# Antibody Fv contacts on the sulfur relay protein TusB/DsrH

The surface covered by this antibody Fv consisted mostly of loops, flanked by stretches of helix and strand, on the sulfur relay protein TusB/DsrH from Pasteurellaceae. It mixed polar and charged side chains with hydrophobic ones.

Target sequence: MLYTLSKAQYDKQELTTLLAQLQPTDALLLWQDGVLQAVKNPQLFTNRENVVALAQDLQARNLTTTVKTISLEQAVKLTEAFYPQMSL

Starting Fv: VH: QVQLQQSGPRLVRPSQTLSLTCAISGDSVSNDLNYWSWIRQSPSRGLEWLGRTYYDGSWKNDYAVSVKSRITVNPDTSRNQFTLQLNSVTPEDTALYYCARRPHIRTPNDKDYWGQGTLVTVSS VL: QSALTQPASVSGSPGQSITISCTGTSSIAEYMKLITWYQQHPDKAPKVLLYYVSYRPSGVSSRFSGSKSGNTASLTISGLQAEDQADYHCSSKASDTTYVFGGGTKLTVL

The two are predicted to dock like this:
């Protein structure tokens, strides 16, 4: 399953529940305004191999993070490897 | 299908630089889905991860603390390869050296790819 | 010394089950959920058996399984076969950007 976060606001408990349910066959992509979660609560997303933020959306918002980032090309390949997709 | 082919000298004198090359077929060294790594193996220390190079919009390197002052790993995009340079070698650097491709994001169908190994002896 | 400790050797008879342990120090405890297991036959490069402690990639026999309790990961091989005789290595992150291997375990099939 590929989960995507695109909104600027999420309930922190809801995010914690999602992250606890992730399996090795799942991935989580933070993109668009969802990259704000990588800045607001980076500790939720670090030390997880398949939890990533889109670098160009961070750059477009002048944001930096310790969360693992990927390029747009990597994001396309991520969508090919993890399916179906679910936007949150 | 991805293949990694190693080349380089098998005998190096102490204090010199160990240099190895890993040629890539079936993938690109600039593919930002992959880490291009060097690992060595010896009877006394087992497997040791040495370092990597990778592309994520710019070229990055990460090195093991034990060798960080002596190691360089470089991509060569024109020849689709990457290299290991280990300076100031001693007999303790005698080992079987592997290059490897490790995925940046591991998927259910991903495999690690390893070169065939190069036994390098550091001796007078 | 490695931050990951394995027994030097284990042995078992064909058809039996064996378990190989991999114990991390406190300094890498947060990375133990990322344990990868490798099988290495003589004169060959290591091959991934399991990653994320227990996930088996396509093409790896279901006889290989993994678990973790605290800072100890375990590889279990059920129904031992002669071709399982090999060296087994665990690995994990040592930091956000670096990796470490255990010392390796030689499995002998009796």
């Amino acid at each position: 399953m590929l989960y995507t976060l695109s909104k600027a606001q999420y309930d922190k408990q809801e995010l914690t529940t999602l992250l606890a349910q992730l399996q090795p066959t799942d991935a989580l992509l933070l993109w668009q305004d969802g990259v704000l979660q990588a800045v607001k609560n980076p500790q939720l997303f670090t030390n997880r191999e398949n939890v990533v933020a889109l670098a160009q959306d961070l750059q477009a918002r002048n944001l930096t993070t310790t969360v693992k980032t990927i390029s747009l090309e990597q994001a396309v390949k991520l969508t090919e490897a993890f399916y179906p997709q679910m936007s949150l | 299908q991805v293949q990694l082919q190693q080349s380089g000298p098998r005998l190096v004198r102490p204090s010199q630089t160990l240099s190895l090359t890993c040629a890539i077929s079936g993938d690109s060294v600039s593919n930002d889905l992959n880490y291009w790594s060097w690992i060595r193996q010896s009877p006394s220390r087992g497997l040791e991860w040495l370092g990597r190079t990778y592309y994520d919009g710019s070229w990055k390197n990460d090195y093991a603390v034990s060798v960080k002052s002596r190691i360089t790993v470089n991509p060569d995009t024109s020849r689709n390869q990457f290299t290991l340079q280990l300076n100031s070698v001693t007999p303790e650097d005698t080992a079987l050296y592997y290059c490897a491709r490790r995925p940046h994001i591991r998927t259910p169908n991903d495999k690690d790819y390893w070169g065939q190994g190069t036994l390098v002896t550091v001796s007078s | 010394q490695s931050a990951l400790t394995q027994p030097a050797s284990v042995s078992g008879s064909p058809g039996q089950s064996i378990t190989i342990s991999c114990t991390g120090t406190s300094s890498i405890a947060e990375y133990m959920k990322l344990i990868t297991w490798y099988q290495q036959h003589p004169d060959k490069a290591p091959k991934v058996l399991l990653y994320y402690v227990s996930y088996r990639p396509s093409g790896v026999s279901s006889r290989f399984s993994g678990s973790k309790s605290g800072n100890t990961a375990s590889l279990t091989i059920s129904g031992l076969q002669a071709e399982d005789q090999a060296d087994y290595h665990c690995s994990s992150k040592a930091s956000d950007t670096t990796y470490v291997f255990g010392g390796g375990t030689k499995l002998t099939v009796l």

All structures and binding effects described here were predicted by computer, and none was measured at the bench. Binder residues carry HC or LC for the heavy or light chain, and residues without a prefix belong to the target. Numbering runs sequentially along each chain and follows no antibody scheme. Each design made one substitution in the current lead, initially the starting Fv, and was compared with that lead.

## CDR-H3 and CDR-L1

The first design, HC D112T, replaced a CDR-H3 aspartate that had no consistent contact with the target. Predicted binding was essentially unchanged. The threonine did not engage the target either, which probably explains why losing the charge mattered so little, although LC Leu34 did gain a contact with Asn47.

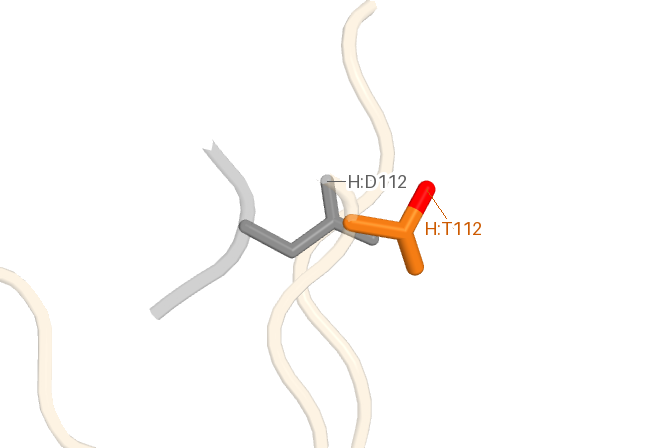
HC D112T, with the old side chain in gray and the new in orange; target residues, blue in these close-ups, are too distant to appear here. Here and below, any dashes link polar atoms that lie close in one sampled model; the discussion ignores those that don't recur across predictions.

LC Y31W enlarged a CDR-L1 tyrosine that only grazed Asn47. This design scored about level with the starting Fv, which remained the lead. Tryptophan rested more fully against Asn47, but more ring surface on a polar loop residue apparently added little.

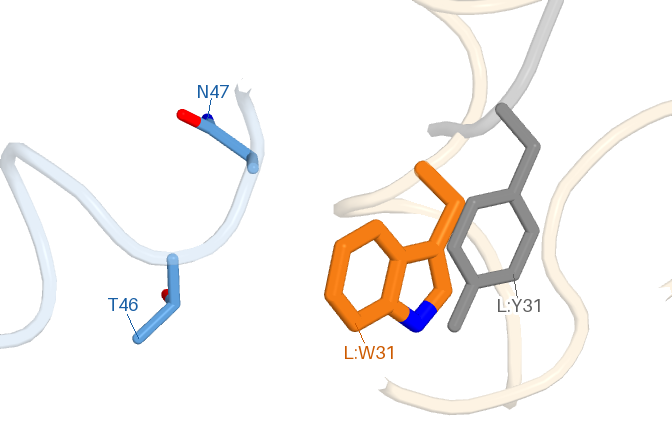
LC Y31W beside target Thr46 and Asn47.

## Across the heavy-chain loops

HC G57M added a side chain in CDR-H2, where glycine had made no lasting contact. Predicted binding was greatly improved, and the design became the current lead. Methionine lay against Leu58, Gln59 and Thr69, suggesting that its long, flexible, nonpolar side chain covered previously unused surface.

Neighboring contacts changed too. HC Asp32 shifted its packing from Gln74 to Ser71, and HC Leu33 traded Lys77 for Ile70. The backbone of HC Asp32 gained a hydrogen bond to Lys68, while that of HC His104 lost one. Some of the benefit may have come from this rearrangement.

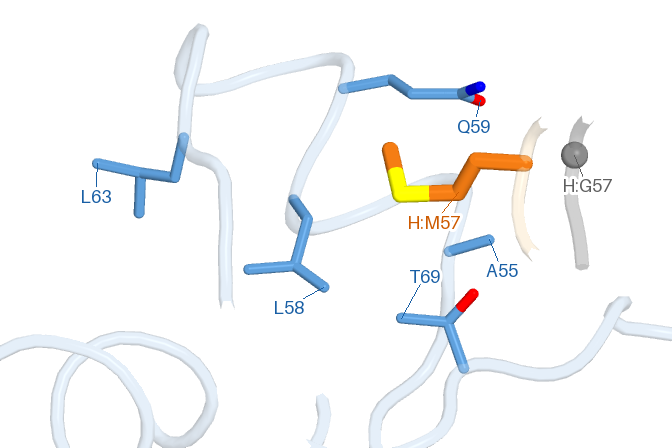
HC G57M among target Ala55, Leu58, Gln59, Leu63 and Thr69, with the old binder overlaid on the new pose.

In CDR-H3, HC T107N exchanged a threonine that rested on Phe82. The predicted effect was neutral. Asparagine kept that contact, so either small polar residue seemed adequate, and the loss of packing between LC Tyr31 and Asn47 had no evident cost.

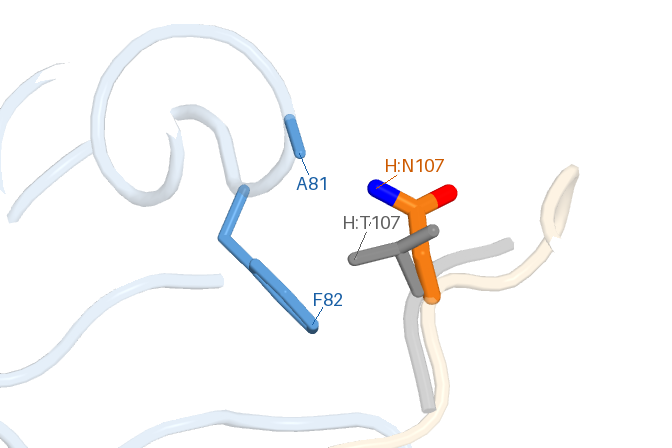
HC T107N next to target Ala81 and Phe82.

HC L33Q put an amide in place of the CDR-H1 leucine that touched Ile70, Gln74 and Leu78. It scored far below the current lead. No reliable pose emerged, so the new contacts were unknown, but a polar group was plausibly a poor partner for Ile70 and Leu78.

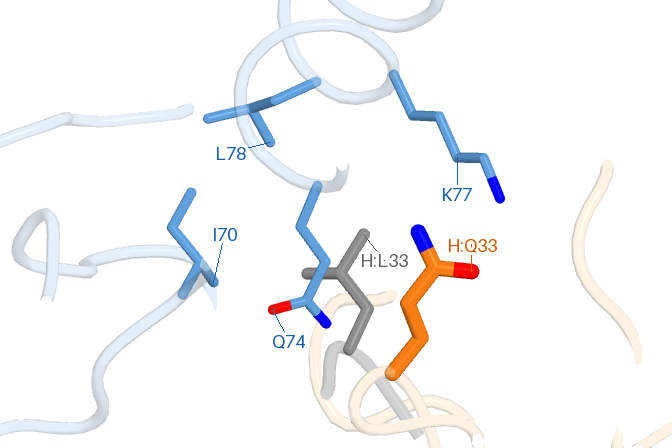
HC L33Q with target Ile70, Gln74, Lys77 and Leu78.

HC R102G replaced the CDR-H3 arginine that formed a salt bridge with Glu49. Here the predicted effect was strongly negative. Glycine held no stable contact, HC His104 lost its hydrogen bond to the Glu49 backbone, and HC Leu33 came off Ile70. Despite some new contacts elsewhere, the missing charge pair was the likely cause, perhaps compounded by a more flexible loop.

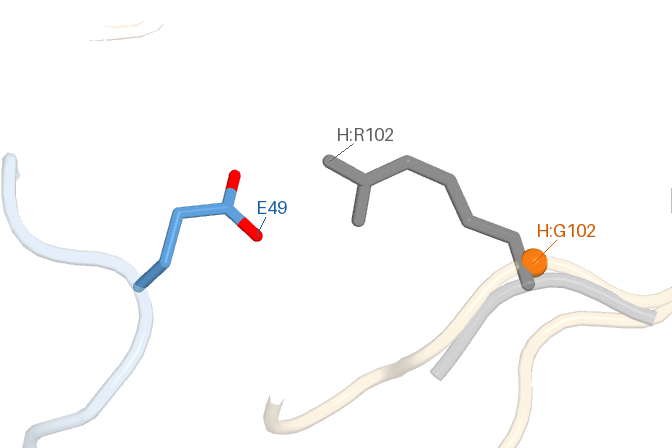
HC R102G opposite target Glu49.

HC L33H returned to the leucine beside Ile70, Gln74 and Leu78, this time with an imidazole ring. Predicted binding was sharply reduced. Again the binder could not be placed with confidence. Together with the glutamine result, this suggested that the position tolerated polar side chains poorly.

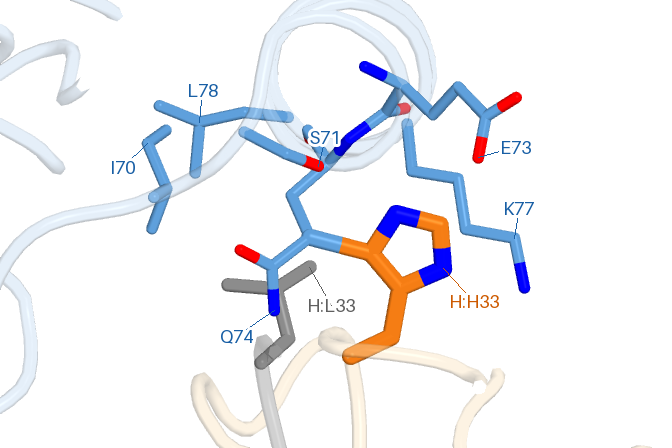
HC L33H with target Ile70, Ser71, Glu73, Gln74, Lys77 and Leu78.

Next door, HC D32Q altered an aspartate that contacted Ile70 and Ser71, hydrogen-bonded to both the side chain and backbone of Ser71, and bonded to Lys68 through its own backbone. The design scored below the current lead. Glutamine preserved most of this but lost the packing and side-chain hydrogen bond with Ser71. The shorter carboxylate probably suited the serine hydroxyl better.

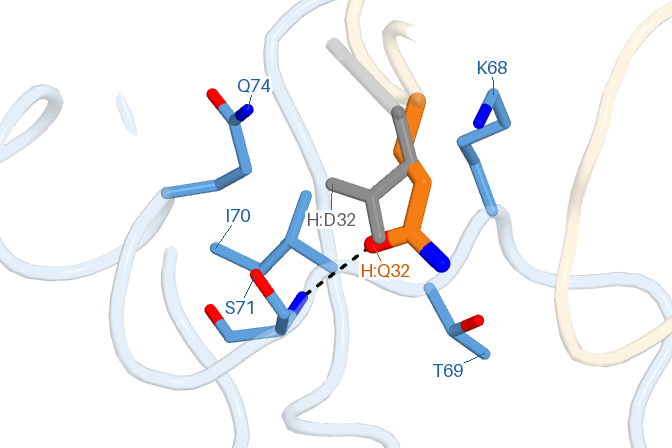
HC D32Q alongside target Lys68, Thr69, Ile70, Ser71 and Gln74.

HC M57L swapped the methionine on Leu58, Gln59 and Thr69 for another hydrophobic residue. The predicted effect was negative, so methionine stayed. Leucine touched Ala55, Gln59 and Thr69 but no longer Leu58, which implied that reach and shape mattered as well as hydrophobicity.

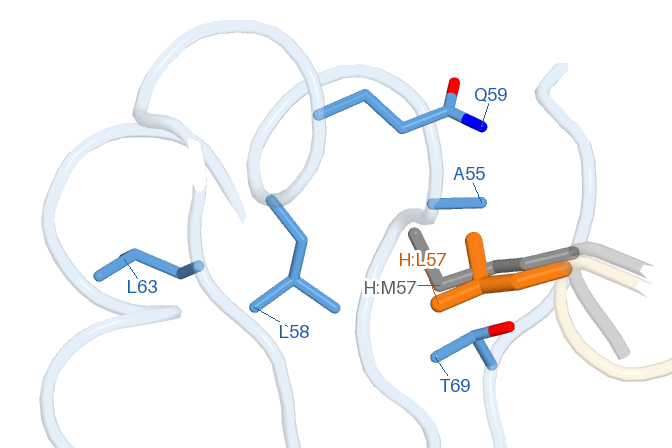
HC M57L among target Ala55, Leu58, Gln59, Leu63 and Thr69.

## CDR-H3 and the target loop around Lys68

HC R106Q neutralized a CDR-H3 arginine that merely brushed Phe82. Predicted binding stayed about the same. Glutamine made only glancing contact with Pro24, so neither side chain appeared to contribute much. Elsewhere, LC Tyr55 gained a hydrogen bond to Gln23 and HC Ile105 lost touch with Val52.

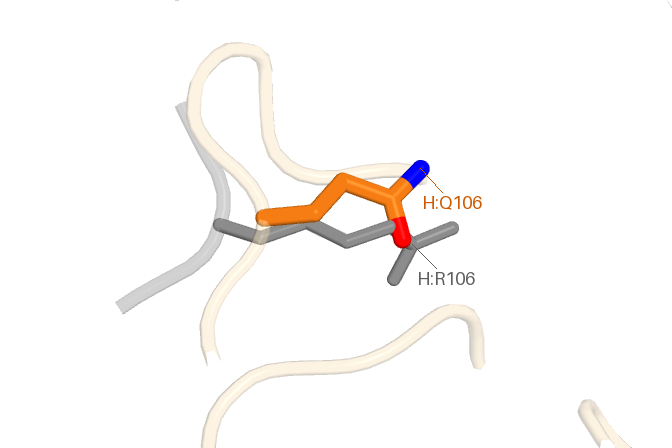
HC R106Q, with no target residue near enough to be drawn.

HC H104V replaced a histidine that lay against Glu49 and Lys68 and hydrogen-bonded to the backbones of Glu49 and Val51. It scored above the current lead and was carried forward with HC G57M.

Valine itself touched only Lys68, so its own contacts did not explain the gain. However, the HC Arg106 backbone now bonded to Asn50, LC Tyr52 bonded to Glu49, and HC Met57 reached Ala55. The smaller residue may have let the surrounding loops settle more favorably.

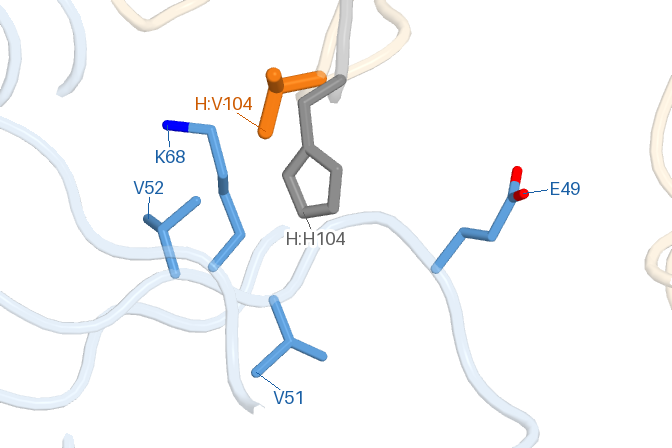
HC H104V near target Glu49, Val51, Val52 and Lys68.

In CDR-H2, HC D56L changed an aspartate that contacted Lys68 and Thr69 and hydrogen-bonded to the side chain and backbone of Thr69. Predicted binding was reduced. Leucine sat against Thr69, Ile70 and Ser71 in a shifted pose, where HC Asp32 lost its bonds to Lys68 and the Ser71 backbone and approached the like-charged Glu73. The hydrogen bonds from HC Asp56 had probably helped keep the heavy chain aligned with this loop.

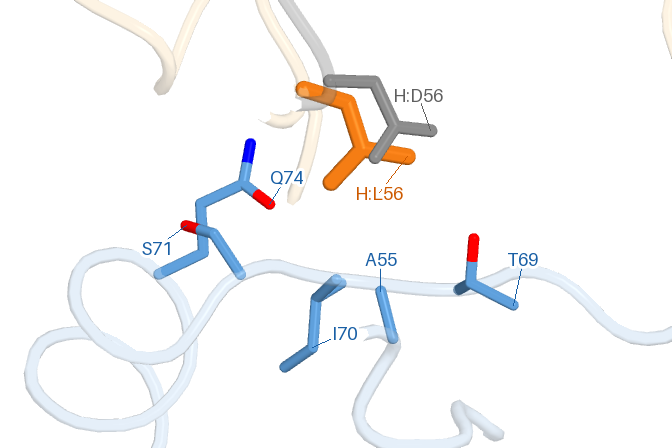
HC D56L with target Ala55, Thr69, Ile70, Ser71 and Gln74, the old binder superimposed on the new pose.

## The target surface from Gln74 to Phe82

HC T107R introduced a long, charged side chain where threonine touched Phe82. The design scored on a par with the current lead. Arginine contacted both Ala81 and Phe82, and since asparagine had also been neutral, this position appeared permissive.

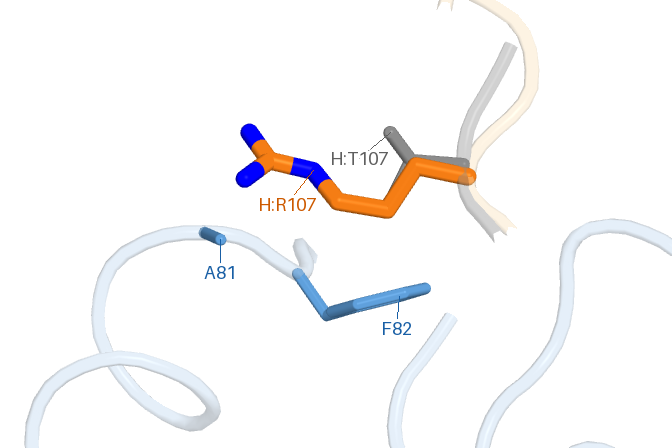
HC T107R beside target Ala81 and Phe82.

HC I105S substituted the CDR-H3 isoleucine lying among Asn50, Val52, Leu78 and Phe82. Its predicted effect was negative. Serine retained only Asn50 and Phe82, and LC Tyr52 lost its hydrogen bonds to Glu49 and Asn50. A small polar residue presumably left the hydrophobic patch at Val52 and Leu78 poorly covered.

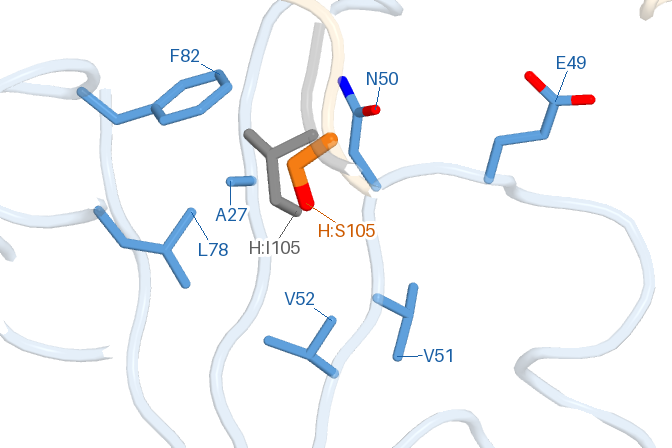
HC I105S amid target Ala27, Glu49, Asn50, Val51, Val52, Leu78 and Phe82.

HC L33I moved the branch point of the CDR-H1 leucine, which in this lead touched Ile70 and Gln74. Predicted binding was effectively unchanged, and leucine was retained. Isoleucine contacted only Gln74, which also gained a hydrogen bond with HC Asn31. Set against glutamine and histidine, this suggested that aliphatic character counted for more than exact shape.

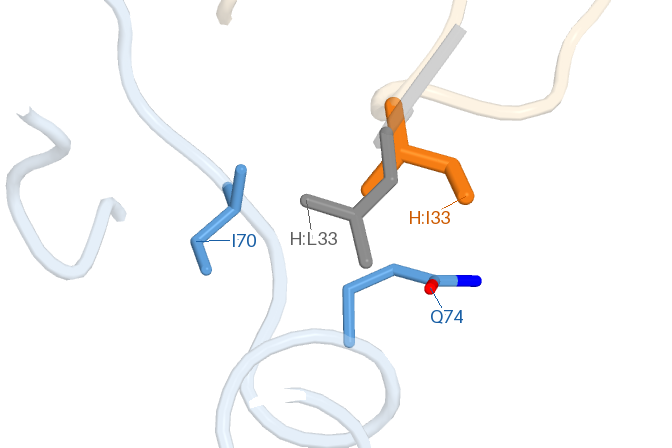
HC L33I next to target Ile70 and Gln74.

## The light chain at the Glu49 loop

LC L34H replaced a CDR-L1 leucine that leaned on Glu49. Predicted binding was improved, making this design the current lead. Histidine both packed against and hydrogen-bonded to Asn47 and Glu49, so it likely matched this polar loop better than a hydrocarbon could.

Nearby, the LC Glu30 backbone bonded to Asn47, LC Lys33 bonded to the Asn47 backbone, and LC Tyr52 gained packing against Asn50. Hydrogen bonds from LC Lys93 to the Thr46 backbone and from LC Tyr99 to Glu49 were lost.

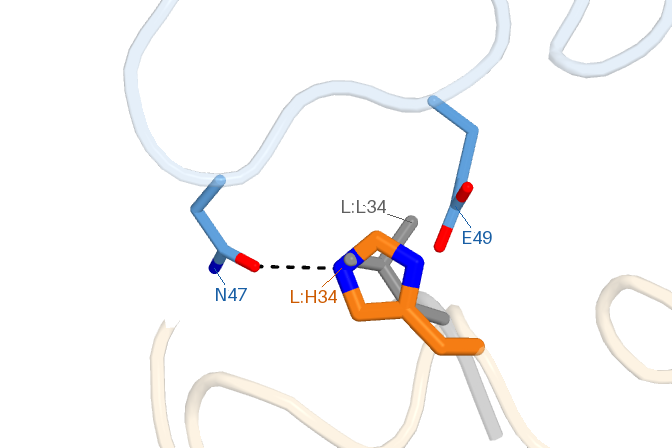
LC L34H facing target Asn47 and Glu49.

## The whole interface

The best design overall was HC G57M + HC H104V + LC L34H. It scored far above the starting Fv, and its interface was predicted with confidence.

Final Fv: VH: QVQLQQSGPRLVRPSQTLSLTCAISGDSVSNDLNYWSWIRQSPSRGLEWLGRTYYDMSWKNDYAVSVKSRITVNPDTSRNQFTLQLNSVTPEDTALYYCARRPVIRTPNDKDYWGQGTLVTVSS VL: QSALTQPASVSGSPGQSITISCTGTSSIAEYMKHITWYQQHPDKAPKVLLYYVSYRPSGVSSRFSGSKSGNTASLTISGLQAEDQADYHCSSKASDTTYVFGGGTKLTVL

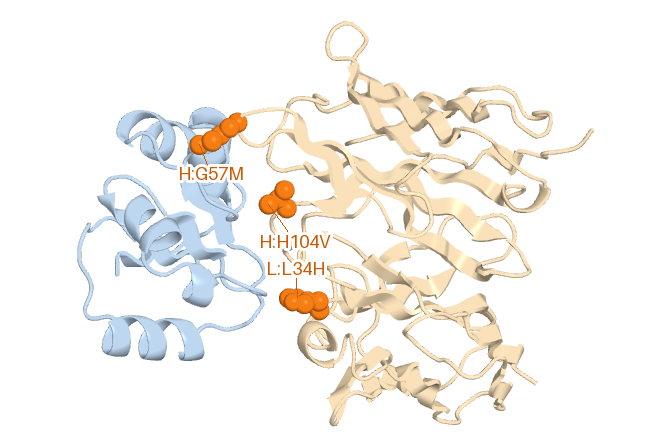
The final complex, with the target in pale blue, the binder in pale orange and the side chains that differ from the start as orange spheres.

The predictions favored nonpolar side chains at several heavy-chain sites: a long methionine at HC 57 reaching Leu58, leucine or isoleucine at HC 33 near Ile70 and Gln74, and isoleucine at HC 105 over Val52, Leu78 and Phe82. Compact valine was preferred to histidine at HC 104.

On the target's loops, they favored matched polar partners: HC Arg102 for Glu49, HC Asp32 for Ser71, HC Asp56 for Thr69, and LC His34 for Asn47 and Glu49. The substitutions tried at HC 106, HC 107, HC 112 and LC 31 made little difference.

By these predictions, the changes to avoid were placing polar residues at HC 33 or HC 105, shortening the side chain at HC 57, removing the Glu49 salt bridge, and giving up the aspartate hydrogen bonds to Thr69 or Ser71.